Designing a minibinder for a yjgF family protein

The target was a translation initiation inhibitor of the yjgF family, from Cytophagales.

Target sequence: MKRLLLAAALLGGAQLASAQTAAPAKSLNRQTFNLHAAGENQYGYAQAVLVGNTLYISGTVHPGKTMAEQVAGIYRTLEKTLAHHGLGFQHVVKENVYTVDLNAFPQENELRKKYYNGVYPTATWVEVKRLLMPSALVEIELIAMKPTP

Starting binder: GQMTKEQAEQLIELVREIDENGDSDEIARAKRKAFFEEKGLSKVLQNELLHYFGILREEIDEFEDTIMMFVDD

A model of the two together, with the target as the first chain:
Amino acid sequence: MKRLLLAAALLGGAQLASAQTAAPAKSLNRQTFNLHAAGENQYGYAQAVLVGNTLYISGTVHPGKTMAEQVAGIYRTLEKTLAHHGLGFQHVVKENVYTVDLNAFPQENELRKKYYNGVYPTATWVEVKRLLMPSALVEIELIAMKPTP
Amino acid sequence: GQMTKEQAEQLIELVREIDENGDSDEIARAKRKAFFEEKGLSKVLQNELLHYFGILREEIDEFEDTIMMFVDD
Repeated sequence: MKRLLLAAALLGGAQLASAQTAAPAKSLNRQTFNLHAAGENQYGYAQAVLVGNTLYISGTVHPGKTMAEQVAGIYRTLEKTLAHHGLGFQHVVKENVYTVDLNAFPQENELRKKYYNGVYPTATWVEVKRLLMPSALVEIELIAMKPTP
Repeated sequence: GQMTKEQAEQLIELVREIDENGDSDEIARAKRKAFFEEKGLSKVLQNELLHYFGILREEIDEFEDTIMMFVDD
């Protein structure tokens, strides 16, 4: 029957064509990672996106009453995000720190340095008027690179 | 927007109930959103709490301390 033959050919052809020739100048070979997909999808972001060998990690906050508590929690969260991709802080090439209190954040630098363990990223530390989460004192984003085989 | 001590205690009880029931992350988030809307918490506070609870779901001990961050004087 014409419809059955057409359906079989279309399914086979579409599967083969999509496997063979998806050369999308407009699409990226990306892999998305979510810490909490429901919230991230609701607000339209992902904790991390891997494109080729480059891992882009969203600005990360963590609850806490003090800068020290928030920084410690942020680095634990970033550690988990890196580890999901088989990476550690030695793979981080860029760090941006956004804080409402640039006098307080540098006091946590020894904890930060322990995570990097002598292999330091490029870094920017700036004071901002406010962060999206009103209780957040600091927000940190990273870029990391996977080693090539 | 912050919350009263009574509202915080009720939210702590909800968090404990969610954990005891073994609710999925999706069900837990929905129950928390319903609580926030029922109590009339500001949208900003709701968003902060939902974000932090997403981060903390593997750090359950920190839920109560986090909730108490937002209690009015």

Every structure and outcome here was computed, so the verdicts reflect predictions rather than measured affinities.

We began with glycine in place of the binder's Asp25 and arginine in place of Glu59, which appeared to have no effect on predicted binding. Position 25 only grazed the target's His36 either way. Loop residue 59 traded a salt bridge with the target's Lys80 for a hydrogen bond to His62, perhaps offsetting an unfavorable approach to Arg76. The starting design remained our baseline.

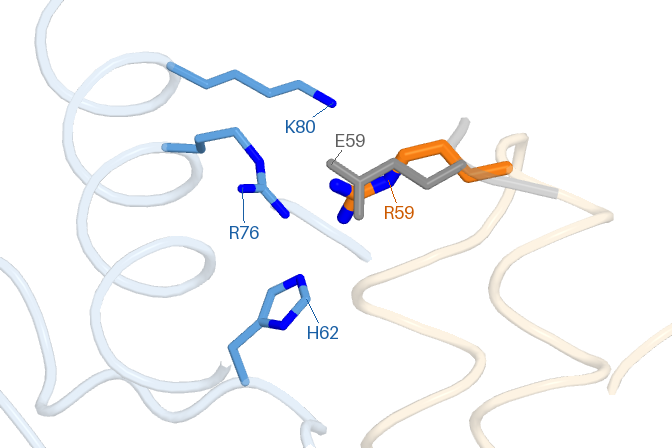
Arginine in place of Glu59, with the old side chain gray, the new one orange, and target His62, Arg76 and Lys80 blue. Throughout, dashed lines are the polar contacts of just the one model drawn; a bond that most other predictions lack is treated as absent in the text.

The model suggested that lysine in place of Glu59, with isoleucine in place of Glu62, left affinity lower than before. The glutamates had paired with the target's Lys80 and Arg76, and neither replacement found a steady partner. Giving up both acids beside that positive patch probably mattered.

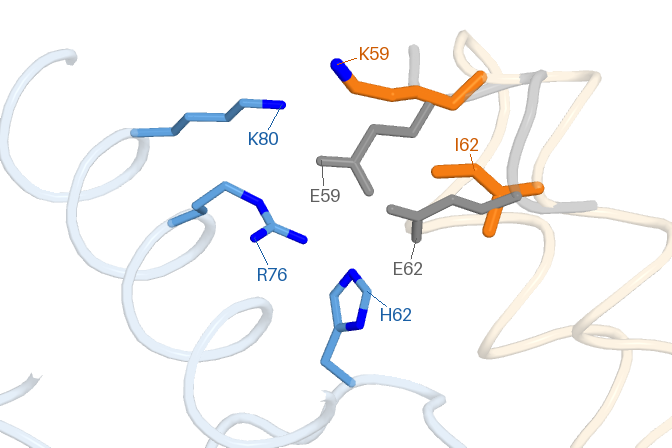
Lysine in place of Glu59 and isoleucine in place of Glu62, with target His62, Arg76 and Lys80.

For glutamate in place of Asp25, phenylalanine in place of Arg29 and leucine in place of Glu58, predicted affinity went down. The new side chains met the target's His36, Gln42, and His62 and Pro63, respectively. But the binder shifted, losing Leu56's contact with target Pro63 and Glu59's salt bridge, so the added packing may have cost more than it gave.

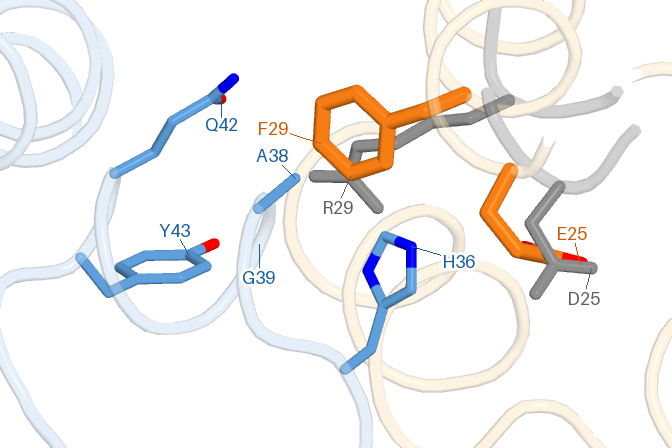
Phenylalanine in place of Arg29 and glutamate in place of Asp25, with target His36, Ala38 and Gln42.

Proline in place of Glu48, with phenylalanine in place of Tyr52, appeared to impair predicted binding severely. Both original residues, on the third helix, had hydrogen-bonded to the target's Ser135, and the model could no longer place the binder reliably. Neither replacement can make those side-chain bonds, and proline may also have distorted the helix.

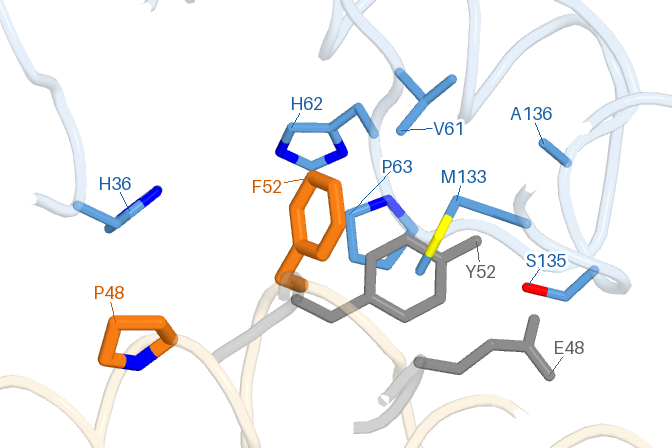
Phenylalanine in place of Tyr52 and proline in place of Glu48, with target Pro63, Met133 and Ser135.

The model suggested that phenylalanine in place of Arg29, with leucine in place of Met69, left affinity higher. On the second helix, the ring gave up arginine's hydrogen bond to the target's Gln42 but lay against Ala38, Gly39 and Gln42, a plausible fit where small residues leave a surface open. Leu69 kept target Gly64 and Lys65 but lost Pro63. This candidate became the baseline.

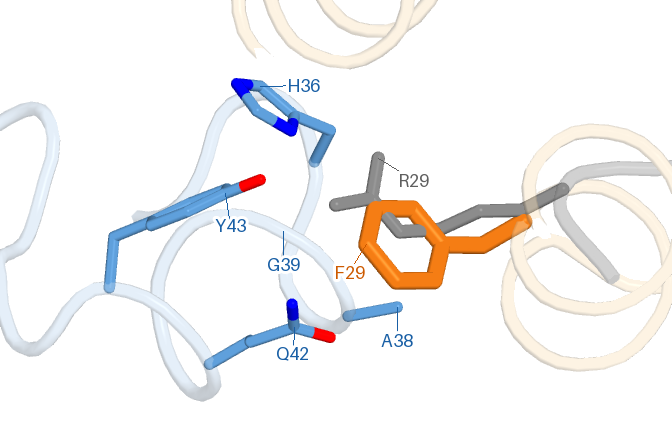
Phenylalanine in place of Arg29, with target Ala38, Gly39 and Gln42.

With arginine in place of Phe29, methionine in place of Arg32 and methionine in place of Leu69, the affinity prediction stayed flat. Arg29 recovered its bond to the target's Gln42, and position 32 had no steady partner before or after. Undoing both earlier edits at no clear cost cautions against reading much into them. We kept the baseline.

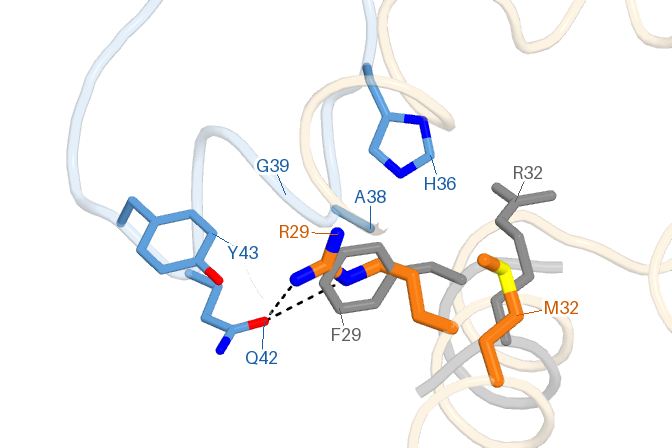
Arginine in place of Phe29 and methionine in place of Arg32, with target Ala38, Gly39 and Gln42.

Phenylalanine in place of Leu50, with tryptophan in place of Tyr52, appeared to weaken predicted binding. Both reached more of the target: Phe50 covered Gly39, Gln42 and Tyr43, while Trp52 spread from Val61 to Ala136 and still bonded to Ser135. However, the binder's Phe29 and Val44 lost packing, suggesting that the extra bulk displaced existing contacts.

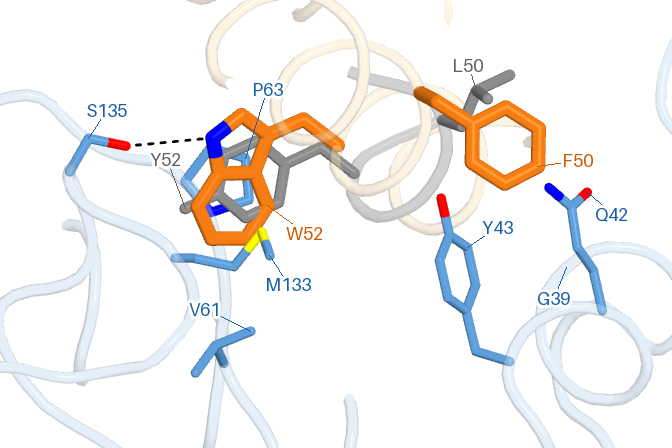
Tryptophan in place of Tyr52 and phenylalanine in place of Leu50, with target Gln42, Tyr43, Pro63 and Ser135.

According to the model, glutamine in place of Leu50, isoleucine in place of His51 and methionine in place of Leu69 raised affinity. Ile51 surrendered histidine's hydrogen bond to the target's Tyr45 but nestled against Tyr43, Tyr45 and Met133, good company for a hydrophobic side chain. Gln50 settled on target Tyr43, Met69 kept leucine's contacts, and the binder's Asp25 gained bonds to the target backbone at Ala37 and Ala38. All three edits entered the baseline, with credit unresolved.

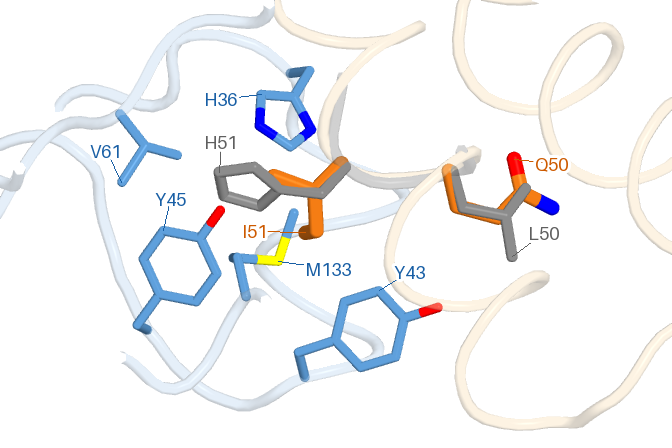
Isoleucine in place of His51 and glutamine in place of Leu50, with target Tyr43, Tyr45 and Met133.

For methionine in place of Ile51 and phenylalanine in place of Leu56, predicted affinity fell sharply. Met51 lost the target's Tyr43, while Phe56 added His62 to leucine's contact with Pro63. A flexible chain may fill the site less snugly than isoleucine, though the contacts hardly explain so large a drop.

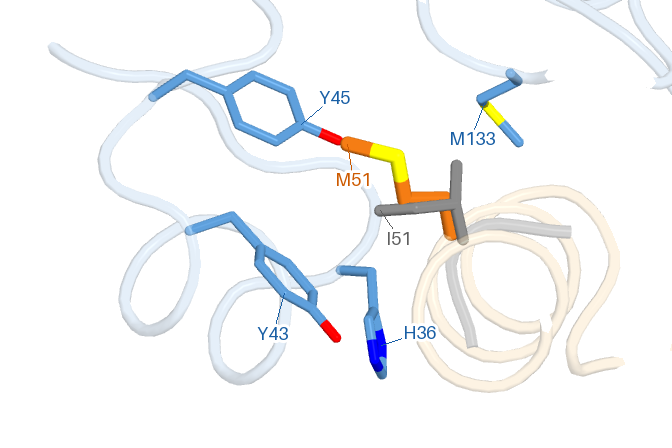
Methionine in place of Ile51, with target Tyr43, Tyr45 and Met133.

Phenylalanine in place of Glu48, with lysine in place of Gln50, appeared to damage predicted binding badly. No dependable binding arrangement emerged. Glu48 had rested on the target's Met133 and Pro134 while bonding to both the backbone and side chain of Ser135, which phenylalanine cannot do. Disturbing Gln50's contact with target Tyr43 may have contributed.

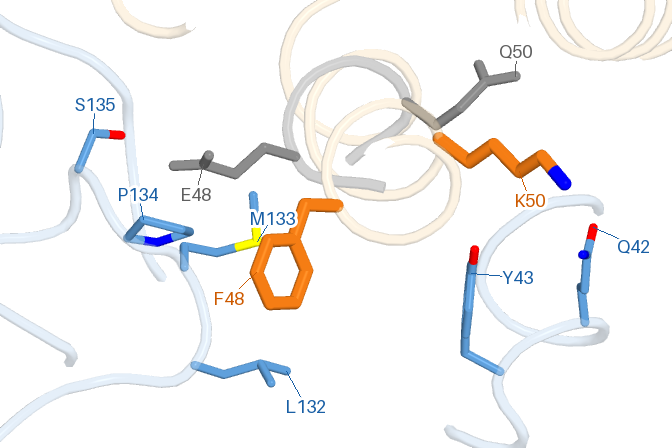
Phenylalanine in place of Glu48 and lysine in place of Gln50, with target Tyr43, Met133, Pro134 and Ser135.

The model suggested that glutamate in place of Asn47, with leucine in place of Ile51, lowered affinity. Glu47 still touched the target's Tyr43 but lacked asparagine's hydrogen bond. Leu51 merely brushed target Tyr45 and Val61, and the neighboring binder residue Tyr52 came off target Met133.

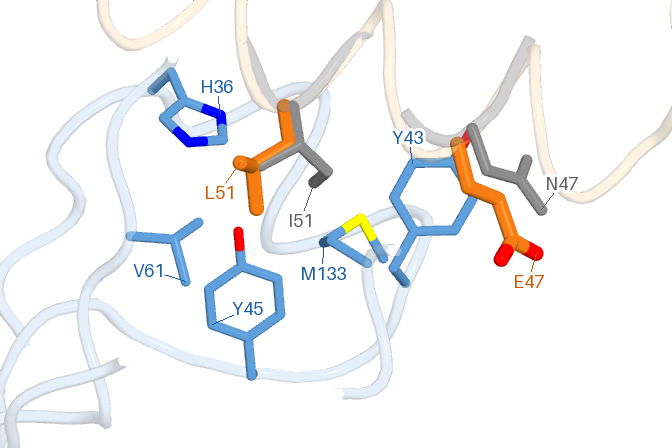
Leucine in place of Ile51 and glutamate in place of Asn47, with target Tyr43, Tyr45, Val61 and Met133.

With tyrosine in place of Phe29 and leucine in place of Ile51, the affinity prediction came back lower. Tyr29 kept phenylalanine's contacts, whereas Leu51 lay against the target's Val61 and Met133, away from both tyrosines. Leucine and isoleucine are the same size, so I suspect that the position of the branch mattered here.

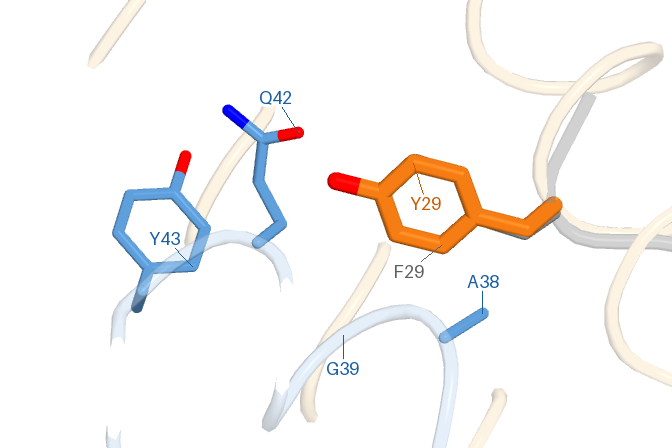
Tyrosine in place of Phe29, with target Ala38, Gly39 and Gln42.

Tryptophan in place of Glu59, with leucine in place of Thr66, appeared to impair predicted binding. In this baseline, Glu59 bonded to the target's His62 and paired with Arg76, whereas tryptophan only skimmed Arg76 and Thr77. Leu66 rested on target Pro63 as threonine had, making the lost polar contacts the likelier cause.

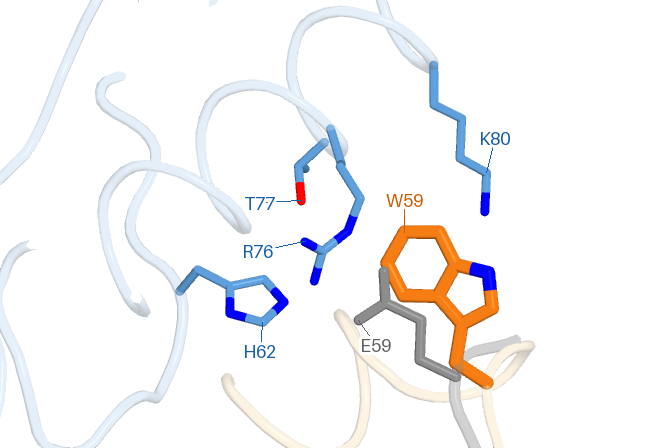
Tryptophan in place of Glu59, with target His62, Arg76 and Thr77.

The model suggested that phenylalanine in place of Asn47, glutamine in place of Glu62 and isoleucine in place of Phe70 reduced affinity. Phe47 traded a hydrogen bond to the target's Tyr43 for packing that extended to Leu132 and Met133. On the fourth helix, though, neutral Gln62 lost the salt bridge to target Arg76, and Ile70 no longer held against Ser135. Those losses may have outweighed any gain.

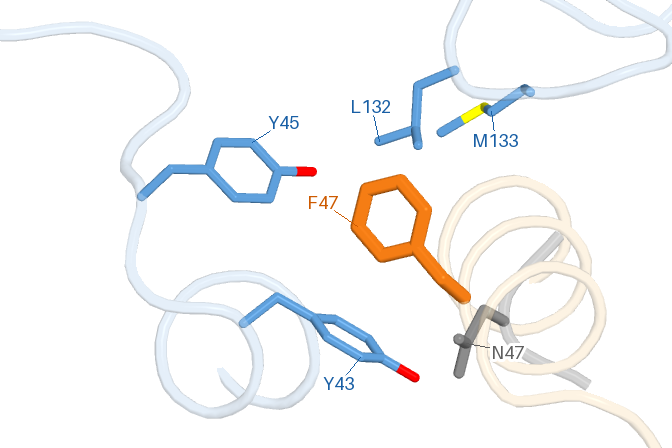
Phenylalanine in place of Asn47, with target Tyr43, Leu132 and Met133.

For aspartate in place of Glu48, valine in place of Ile51 and leucine in place of Glu59, predicted affinity dropped steeply. The shorter Asp48 still bonded to the target's Ser135 but missed its backbone and Pro134. Val51 lost target Tyr45, and Leu59 had no lasting partner. Reach seemed to matter alongside chemistry, although the three losses could not be separated.

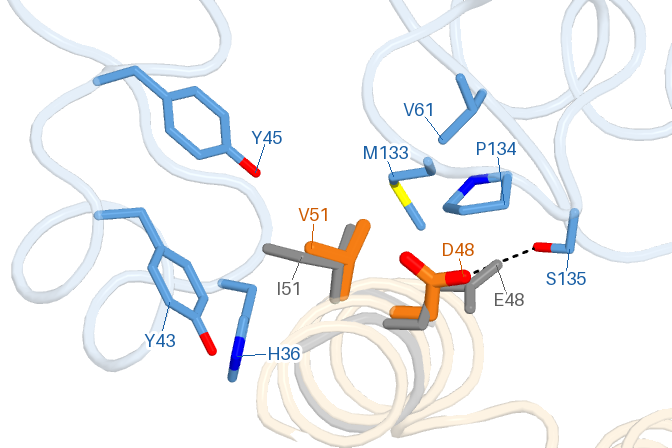
Valine in place of Ile51 and aspartate in place of Glu48, with target Tyr45, Met133, Pro134 and Ser135.

Leucine in place of Phe29, with isoleucine in place of Glu59, appeared to weaken predicted binding. Leu29 kept the target's Ala38 and Gln42 but uncovered Gly39, and the binder's Asp25 lost its bonds to the target backbone. Ile59 replaced none of glutamate's contacts, again suggesting that this position suited a polar residue.

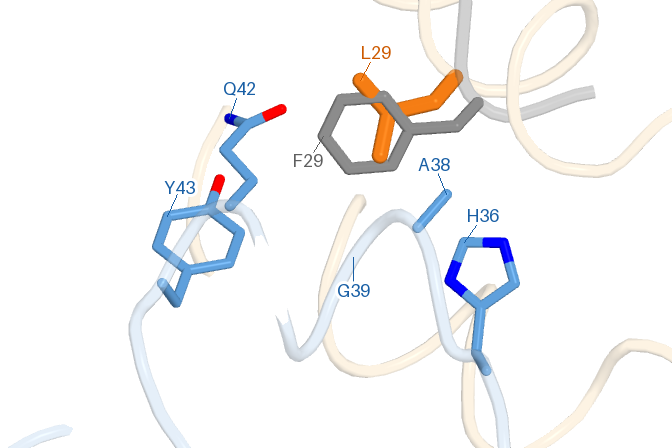
Leucine in place of Phe29, with target Ala38, Gly39 and Gln42.

The model suggested that methionine in place of Arg32, with phenylalanine in place of Asn47, left affinity higher. Position 32 still had no steady contact. Phe47 again exchanged asparagine's hydrogen bond for a hydrophobic seat on the target's Tyr43, Leu132 and Met133, now with the binder's Glu62 and Phe70 intact. The ring was the likelier contributor, though it was never tested alone. Both edits joined the baseline.

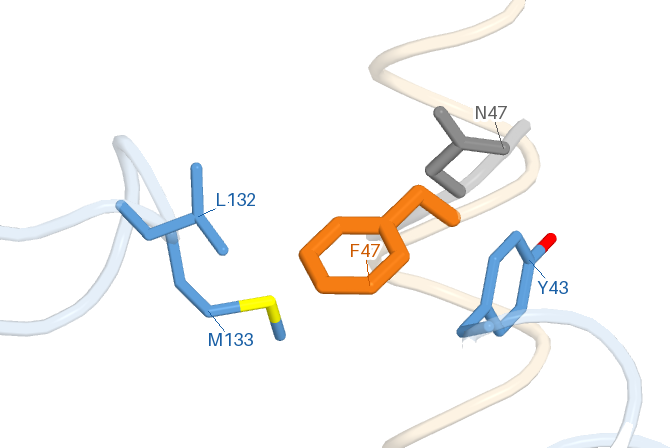
Phenylalanine in place of Asn47, with target Tyr43, Leu132 and Met133.

With methionine in place of Gly54 and glutamine in place of Phe70, the affinity prediction plunged. Met54 pressed on the target's His36 and Ala38, which glycine had left largely alone, while the binder's Phe29 and Ile51 both lost target Tyr43. A side chain here may have wedged the surfaces apart. Gln70 also kept only a glancing contact with target Ser135.

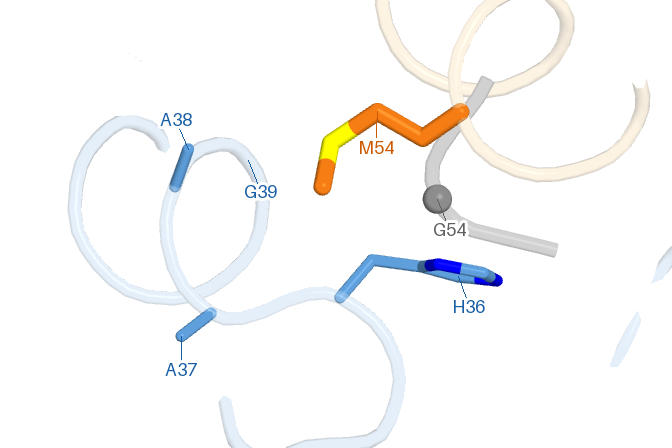
Methionine in place of Gly54, with target His36 and Ala38.

Threonine in place of Asp25, with asparagine in place of Glu48, appeared to impair predicted binding greatly. The model found no trustworthy placement. Asp25 had bonded to the target's Ala37 backbone, but it had been replaced earlier without evident cost, so I lean toward the shorter, uncharged residue at 48 as the explanation.

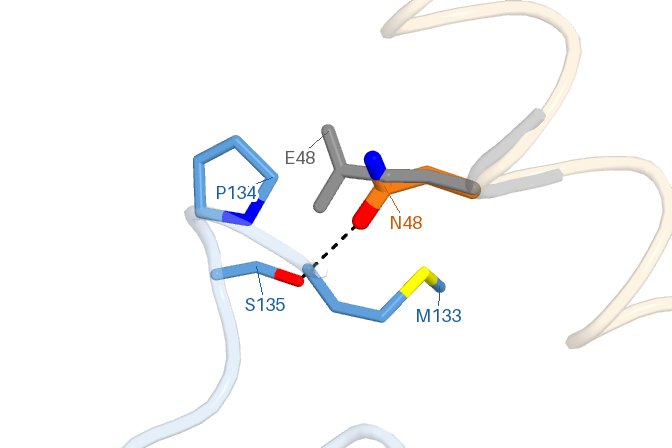
Asparagine in place of Glu48, with target Met133, Pro134 and Ser135.

The best design was therefore the baseline that introduced Met32 and Phe47, also carrying Phe29, Gln50 and Ile51. It was predicted to bind far better than the start, with a confidently modelled interface.

Its sequence: GQMTKEQAEQLIELVREIDENGDSDEIAFAKMKAFFEEKGLSKVLQFELQIYFGILREEIDEFEDTIMMFVDD

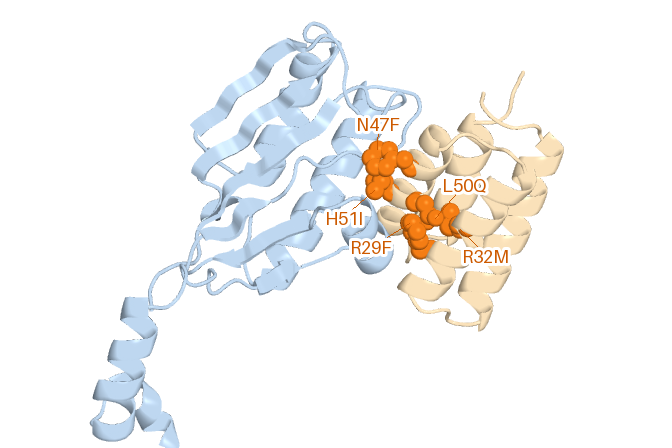
The final complex, with the target pale blue, the binder pale orange and side chains differing from the start as orange spheres.

So what does this target want? The predictions favor an interface centered on the binder's third helix. Glutamate at 48 reaches the backbone and side chain of the target's Ser135, supported by tyrosine at 52. Isoleucine at 51 and phenylalanine at 47 cover the hydrophobic patch around the target's Tyr43, Tyr45, Leu132 and Met133. At the edges, the predictions favor glutamates at 59 and 62 facing the target's Lys80 and Arg76, phenylalanine at 70 against Ser135 and, less firmly, phenylalanine at 29 over Ala38 and Gly39.

They discourage replacing Glu48, substituting even close relatives for Ile51, putting hydrophobic residues at 59, and adding bulk at 54 or at 50 and 52 together. Because edits always came in groups, these preferences remain inferences, but added contacts were repeatedly predicted to fall short when existing ones were lost.